The target is a bacterial VapC family toxin from a type II toxin-antitoxin system: MCEAKAQLSALIELLLWWLDDNPALSRAARELIAQPENTIFVSAATMWEIWLKASLGKLRLPAGFEPQLAAAGFESLPVSAAHARHIERLPWLHRDPFDRMLIAQAAVSGLTLLSANSALGAYGRMVHAV

The starting binder is a 124-residue nanobody, numbered sequentially along its chain: QVQLQESGGGLVQAGGSLRLSCTVSGRIFSFSAMGWFRQAAGKGREFVAAMRWGSGYTYHTDSVKGRFTISKDSAKNTMYLQMNSLKPEDTAVYYCAHGPSFYKVLLEERYDNWGQGTQVTVSS

The predicted pose of the binder on its target:
Amino acid sequence: MCEAKAQLSALIELLLWWLDDNPALSRAARELIAQPENTIFVSAATMWEIWLKASLGKLRLPAGFEPQLAAAGFESLPVSAAHARHIERLPWLHRDPFDRMLIAQAAVSGLTLLSANSALGAYGRMVHAV
Amino acid sequence: QVQLQESGGGLVQAGGSLRLSCTVSGRIFSFSAMGWFRQAAGKGREFVAAMRWGSGYTYHTDSVKGRFTISKDSAKNTMYLQMNSLKPEDTAVYYCAHGPSFYKVLLEERYDNWGQGTQVTVSS
Repeated sequence: MCEAKAQLSALIELLLWWLDDNPALSRAARELIAQPENTIFVSAATMWEIWLKASLGKLRLPAGFEPQLAAAGFESLPVSAAHARHIERLPWLHRDPFDRMLIAQAAVSGLTLLSANSALGAYGRMVHAV
Repeated sequence: QVQLQESGGGLVQAGGSLRLSCTVSGRIFSFSAMGWFRQAAGKGREFVAAMRWGSGYTYHTDSVKGRFTISKDSAKNTMYLQMNSLKPEDTAVYYCAHGPSFYKVLLEERYDNWGQGTQVTVSS
């Protein structure tokens, strides 16, 4: 049995909580992100959601957000046509288009999506509620 | 830009204790990593322990778990390594290091500033 590295992607709130050292980030999430064998991916869809919400005034980012994120060294995860194609195969368990893209990416790319929303676990093994 | 200075090394008998200090000049951001590495003569530098500065969350390599404790004094901008139950195989030059984030902290490449090192020698 090989010791597997987890390949994790994160929803917008988990990313922001991690950057802000926010106590809302659960101990389980902190431990998964801290595991030295785990690789954290940040989806272009998550970045799109961040900047869209900021442009609407629905999200205020702390000073230094961009350089802090760059310094973190997370891997980028672009959105591909295969990711978009997979959205059609997802059941309609909820409606958020950014979440559905992240779930599709996790399914297609063999990643585990970390989510603070336990309801997303209904999509399957590719979602880990934290 | 941070600069780091270790102190507290020395000669100690097996079974003894020693506390290393790492004083930092400059701002340490809350999500930055502060780590301890060591290098025994003729060997590569190996990870010992690290801390996420703001929360104080820590990670220790297995060989020192339960014997070494990493801690900090934020007011003094100082990180500590408390080393108990020392063994001759703990003999090494100990380095403190700063990295821009607490992510993949075992990798030397993640750290952007290093102290000059302090010698710890454990006699049998």

The site on the target combines hydrophobic residues (Trp18, Ile33, Ile40, Phe74), accessible backbone around Ala34, Pro36 and Ala72, and charged side chains (Asp21, Arg27, Arg30). The nanobody meets it with all three binding loops, CDR1, CDR2 and CDR3. Every structure and every change in binding described here is computed rather than measured.

The first variant carries L107N and E108P in CDR3, and following these substitutions, predicted binding is enhanced. Neither position holds a steady contact with the target before or after, but binder Phe102 now rests against target Trp18. The effect may be indirect, perhaps through the shape of the loop. This variant becomes the working design, the best so far and the base for further substitutions.

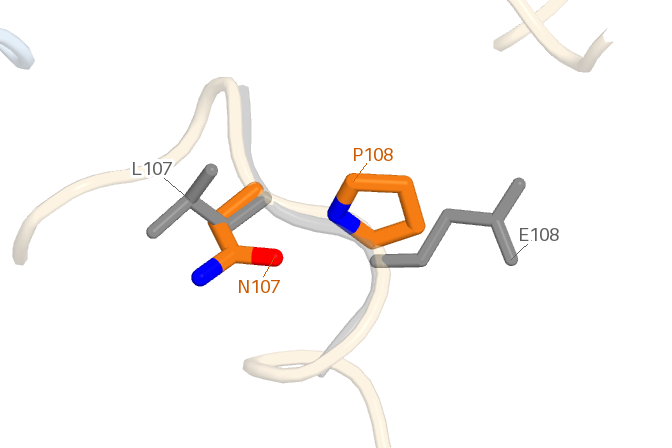
L107N and E108P, with no target residue near enough to draw; close-ups show old side chains in gray, new ones in orange and target residues in blue. These views use one predicted model apiece and draw its polar contacts as dashes; the description keeps to bonds found in a majority of the models.

Taken on its own, L106G appears to disfavor binding in the model. Leu106 in CDR3 lies against target Pro36, whereas glycine, having no side chain, only grazes Ala34 and Pro36. Losing that hydrophobic cover probably explains the cost, and the leucine stays.

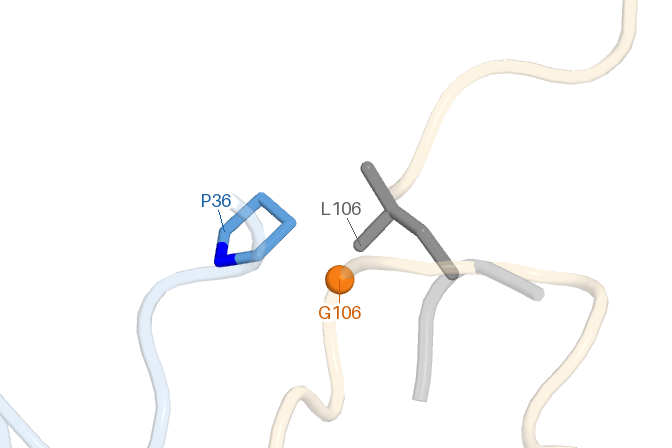
L106G beside target Pro36.

Following Y59L, S101L and Y103F, the complex shows greatly impaired predicted binding, and the binder cannot be placed reliably. In the working design, Tyr59 hydrogen-bonds to target Gln35, Ser101 to the target backbone at Ala71 and Ala72, and Tyr103 to the backbone at Ile40. Each substitution removes a hydroxyl, a plausible cause, though their shares cannot be separated here. None is kept.

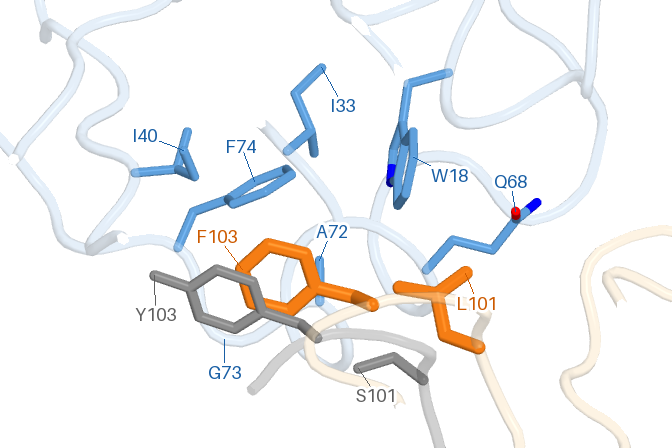
Y103F and S101L among target Trp18, Ile40, Ala72 and Phe74.

With Y57W and Y59N in CDR2, the binder is predicted to rank below the working design. Binder Tyr57 touches target Arg30 and Ala34, while tryptophan keeps only Arg30. The short Asn59 gives up the tyrosine's contacts with target Gln35 and Pro36. CDR2 seems to cover less of the target, and both tyrosines remain.

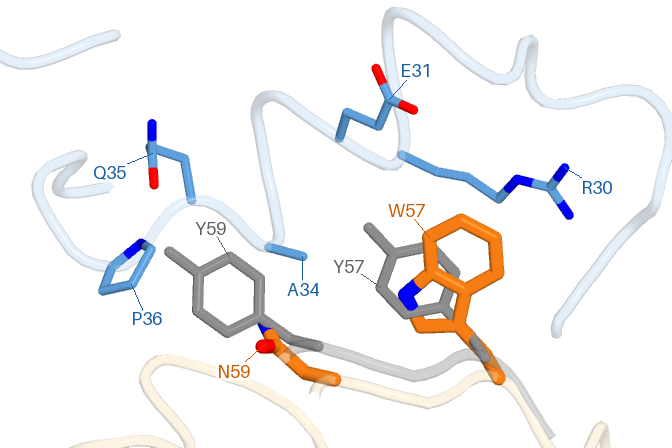
Y57W and Y59N near target Arg30, Ala34, Gln35 and Pro36.

Benchmarked against the working design, the variant with S101R, Y103R and L106V ranks far lower for computed binding. It yields no trustworthy pose and is dropped. Binder Tyr103 normally lies on target Ile40, Gly73 and Phe74, and binder Ser101 on Ala72. Two long, charged arginines probably suit this uncharged surface poorly, while valine shortens the side chain facing target Pro36.

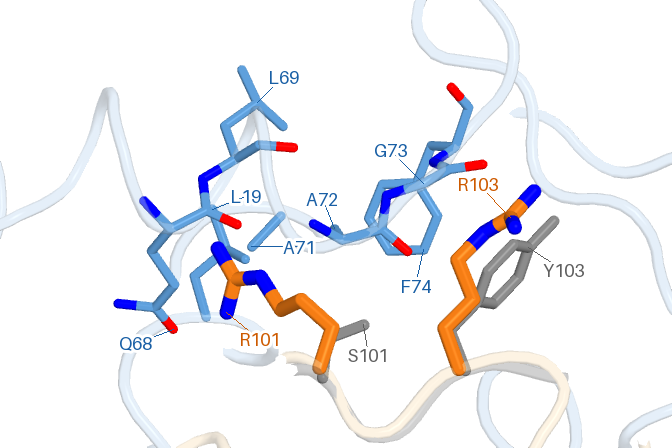
Y103R and S101R, laid onto the earlier design's pose, near target Ala71, Ala72, Gly73 and Phe74.

It would seem that F29S, F102P and V105A leave predicted affinity much higher. Position 29 in CDR1 has no lasting target contact in either form. In CDR3, Pro102 keeps the contact with target Trp18 while giving up Ala34. Where Val105 only brushed target Pro36, Ala105 forms a backbone-to-backbone hydrogen bond with target Ala34. Binder Tyr103 also gains target Trp18 and Ile33. Smaller side chains and a stiffer backbone may let the loop settle closer, although no single substitution can take the credit. All three enter the working design.

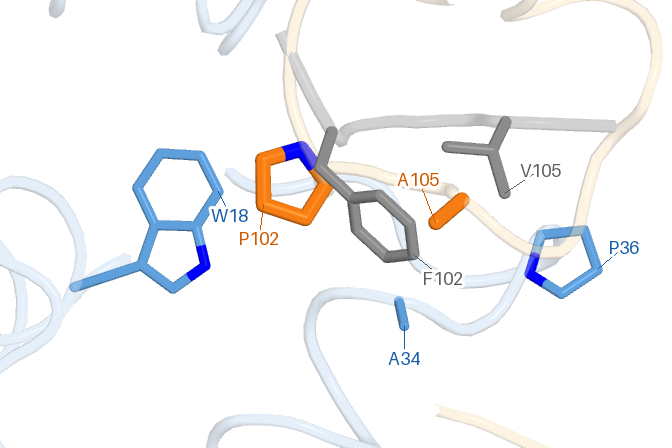
F102P and V105A with target Trp18, Ala34 and Pro36.

Following F31Q, Y103Q and K104F, modelled binding is sharply reduced, and the binder adopts a different pose. Gln31 lies on target Ala34 instead of Leu19 and Gln68, and Gln103 retains only target Trp18 from the tyrosine's hydrophobic surroundings. Lys104 had hydrogen-bonded to target Ile33, Pro36, Asn38 and Thr39; phenylalanine ends up by Leu19, Asp20, Asp21 and Gln68. The original residues probably help fix the binder's orientation, and they are retained.

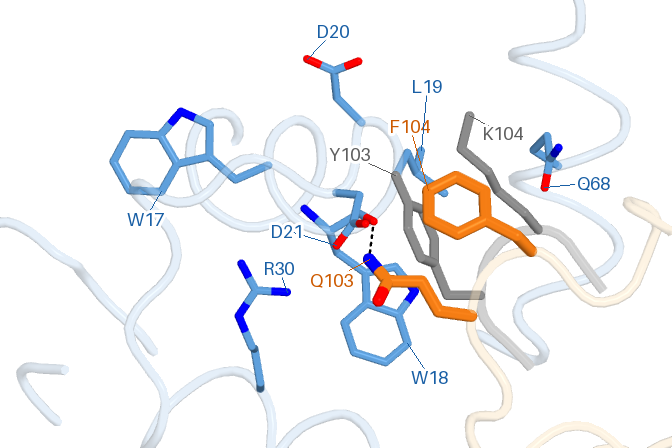
Y103Q and K104F, with the old binder laid onto the new pose, near target Trp18, Leu19, Asp20 and Asp21.

Taken as a set, F31Y, Y59H and Y103L appear to disfavor predicted binding strongly. Binder Tyr31 adds hydrogen bonds to target Trp18 and Ala72, and His59 touches target Pro36 in place of Glu31 and Ala34. Leu103 keeps much of the hydrophobic packing but cannot make the tyrosine's hydrogen bond to target Ile40, and neighboring Lys104 loses its bonds to target Ile33 and Pro36. Hydrophobicity alone may be insufficient at position 103. The set is discarded.

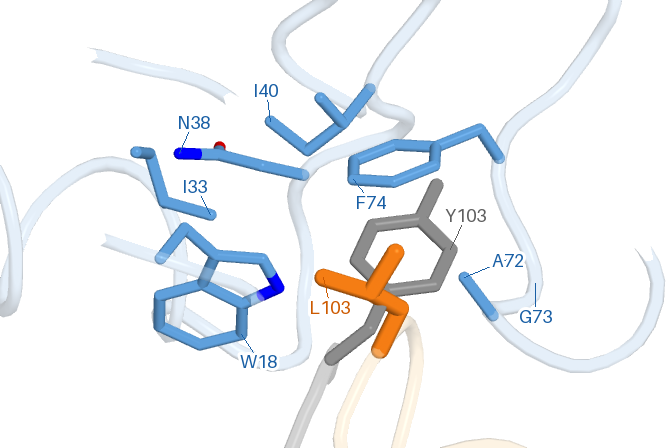
Y103L among target Trp18, Ile33, Ile40 and Phe74.

Following S55G, Y57F and K104R, the modelled complex shows severely impaired binding, with no dependable pose. The CDR2 substitutions remove hydroxyls from Ser55 and Tyr57, which hydrogen-bond to target Asp21 and Arg27 respectively. Arginine preserves the charge of binder Lys104, but its broader tip may fit poorly by target Asn38 and Thr39. The cause is unresolved, and the working design stands.

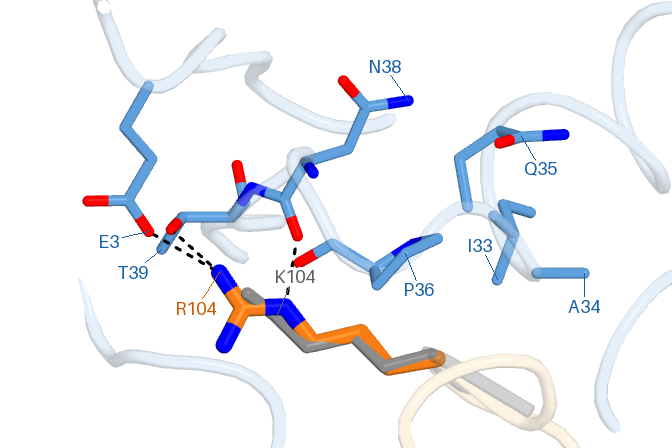
K104R near target Ile33, Pro36, Asn38 and Thr39.

With T58H and P100W, the binder is expected to rank below the working design. Position 58 in CDR2 has no steady target contact, and position 100 in CDR3 only skims target Ala71, before and after. Their own contacts thus explain little. Elsewhere, binder Lys65 approaches the like-charged target Arg27, and binder Tyr103 loses target Ile33; either might contribute. Neither substitution is adopted.

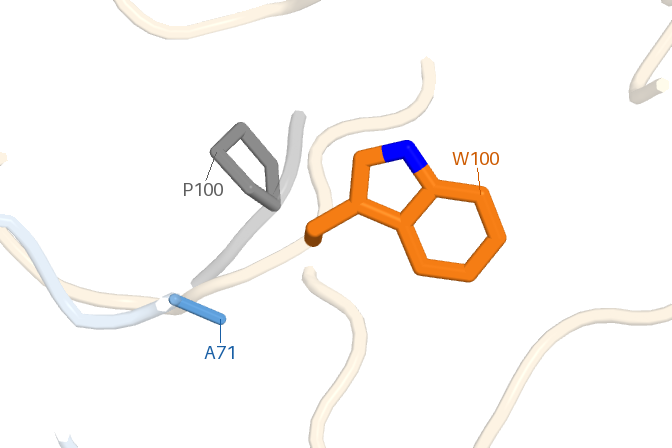
P100W beside target Ala71.

Set against the working design, the variant with A105Y and L106I ranks far lower for predicted binding. Both original residues bond through their backbones to target Ala34. Their replacements still touch the target, at Ala34 and Pro36 respectively, but both bonds disappear, as does the one from binder Lys104 to target Ile33. Added bulk may hold the two backbones apart, and the pair is rejected.

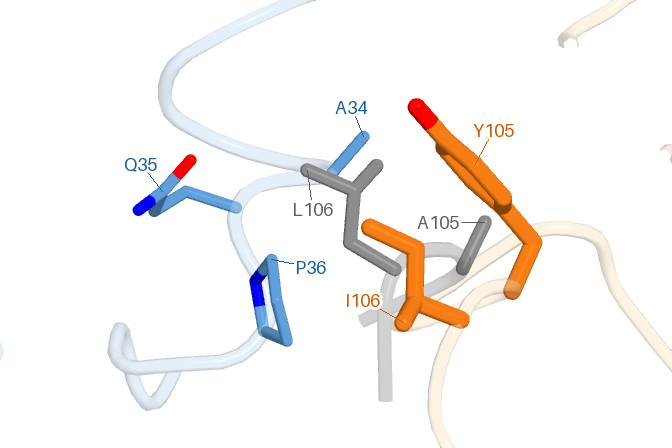
L106I and A105Y along target Ala34, Gln35 and Pro36.

It would seem that F31I leaves computed affinity higher. This CDR1 position keeps its contact with target Gln68 and trades Leu19 for Trp18. A compact, branched side chain may fit against the tryptophan better than a phenyl ring does. As the only change, F31I can be credited directly, and it joins the working design.

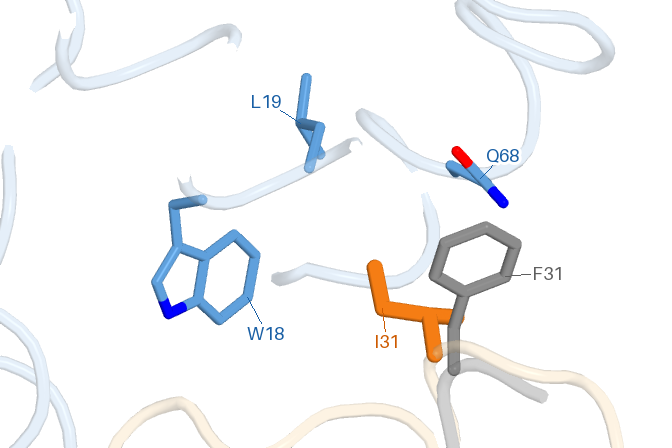
F31I with target Trp18, Leu19 and Gln68.

Following S101E, K104N and A105H, predicted binding is greatly reduced. No reliable pose emerges, so we can reason only from the old contacts. Glutamate puts a charge where serine meets target Trp18 and Ala72, asparagine may be too short for lysine's bonds around target Thr39, and histidine adds bulk beside target Ala34. None is carried forward.

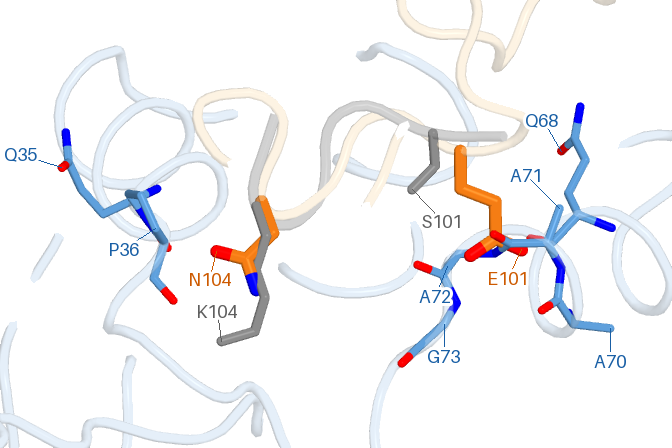
K104N and S101E, laid onto the earlier design's pose, near target Gln35, Pro36, Ala71 and Ala72.

Taken on its own, P100K appears to be binding-neutral in the model. Proline and lysine both lie against target Ala71, suggesting that this contact does not require the proline ring. The working design keeps Pro100.

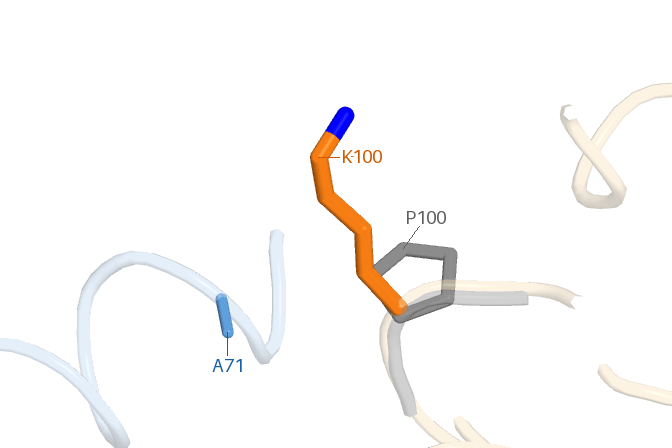
P100K beside target Ala71.

Following S101L, the complex shows greatly impaired computed binding. Leucine still touches target Trp18 and Ala72, but serine's hydrogen bond to the Ala72 backbone is gone. Other loops suffer too: binder Ile31, Ser55 and Tyr57 lose interactions with target Trp18, Asp21 and Arg27 respectively. The position seems to need a small hydrogen-bond donor, which is consistent with the earlier combinations containing leucine, arginine or glutamate here. Ser101 stays.

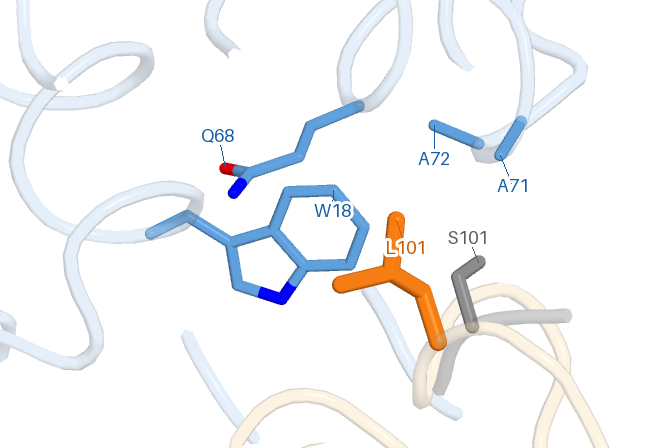
S101L among target Trp18, Gln68, Ala71 and Ala72.

With R52N and A105Y, the binder is predicted to rank far below the working design. Arg52 in CDR2 forms a salt bridge with target Asp21 and hydrogen-bonds to the backbone of Trp18 and Leu19; the shorter, neutral asparagine offers only a hydrogen bond to Asp21. Binder Tyr105 again lacks the backbone bond to target Ala34. Either loss could matter, and both substitutions are set aside.

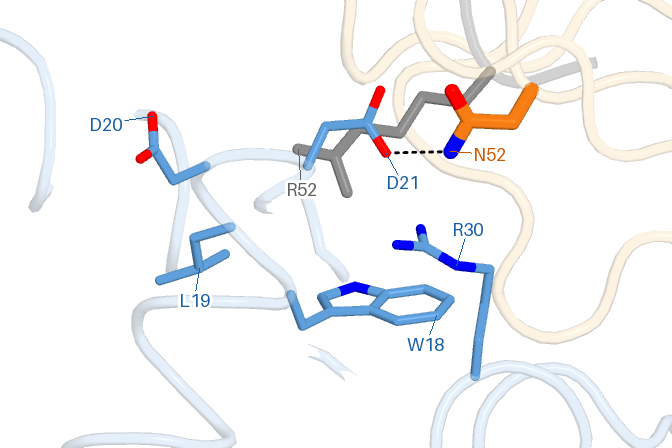
R52N near target Trp18, Leu19 and Asp21.

Benchmarked against the working design, the Y57F variant ranks about equally for modelled binding. The hydrogen bond from position 57 to target Arg27 disappears, but the ring rests on both Arg27 and Arg30, and binder Thr58 gains a backbone hydrogen bond with Arg27. These contacts may compensate. The result also points toward S55G or K104R in the earlier variant that included Y57F. Tyr57 is retained.

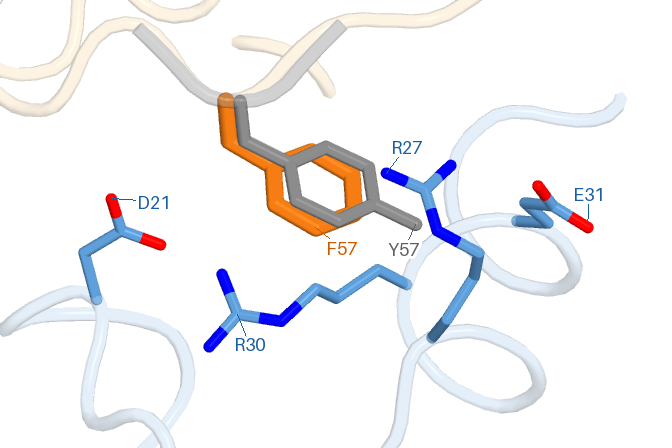
Y57F with target Asp21, Arg27, Arg30 and Glu31.

It would seem that L106I leaves predicted affinity lower. Isoleucine preserves the backbone bond to target Ala34 and even adds contact with Gln35, yet binder Lys104 loses its bond to target Asn38. Branching next to the backbone may nudge the loop. The loss is smaller than with A105Y alongside, suggesting that the tyrosine added its own penalty, although that variant predates F31I. Leu106 stays.

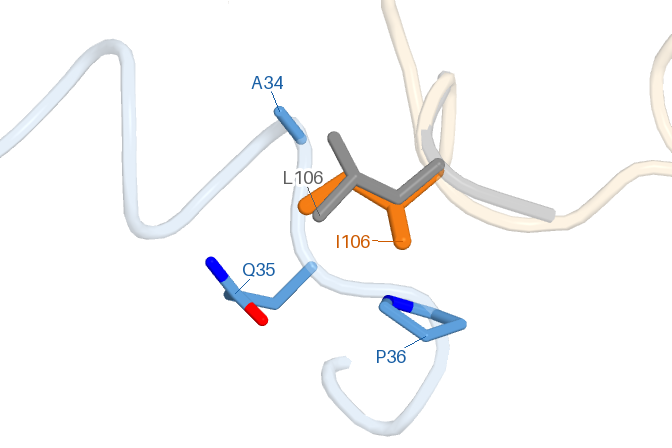
L106I along target Ala34, Gln35 and Pro36.

The best design overall carries F29S, F31I, F102P, V105A, L107N and E108P. Its interface is modelled with confidence, and it is predicted to bind far better than the starting nanobody.

Its sequence is: QVQLQESGGGLVQAGGSLRLSCTVSGRISSISAMGWFRQAAGKGREFVAAMRWGSGYTYHTDSVKGRFTISKDSAKNTMYLQMNSLKPEDTAVYYCAHGPSPYKALNPERYDNWGQGTQVTVSS

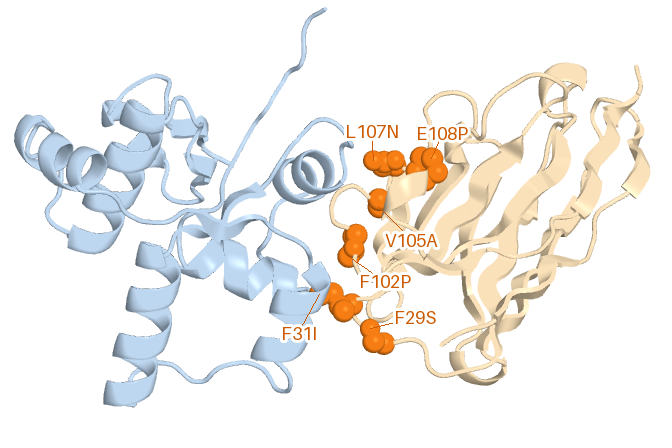
The final complex, with the target in pale blue, the binder in pale orange and side chains that differ from the start as orange spheres.

Against this target, the predictions favor a CDR3 that lies close enough to hydrogen-bond with the target backbone. That means a small, polar Ser101 against target Ala72, and Tyr103, which covers the hydrophobic patch while bonding to target Ile40. The binder's long Lys104, small Ala105 and hydrophobic Leu106 then follow the target from Ile33 to Thr39. Compact residues, Ile31 and Pro102, suit target Trp18. In CDR2, the favored arrangement has a positive Arg52 facing target Asp21, tyrosine or phenylalanine at 57 against target Arg30, and Tyr59 on target Ala34.

The predictions disfavor bulk at binder positions 101 and 105, glycine or isoleucine at 106, and replacement of Arg52, Tyr103 or Lys104. The preferences at 31, 101 and 106 are the best supported, since they come from single substitutions; those at 52 and 102 to 105 are inferred from combined substitutions and their contacts.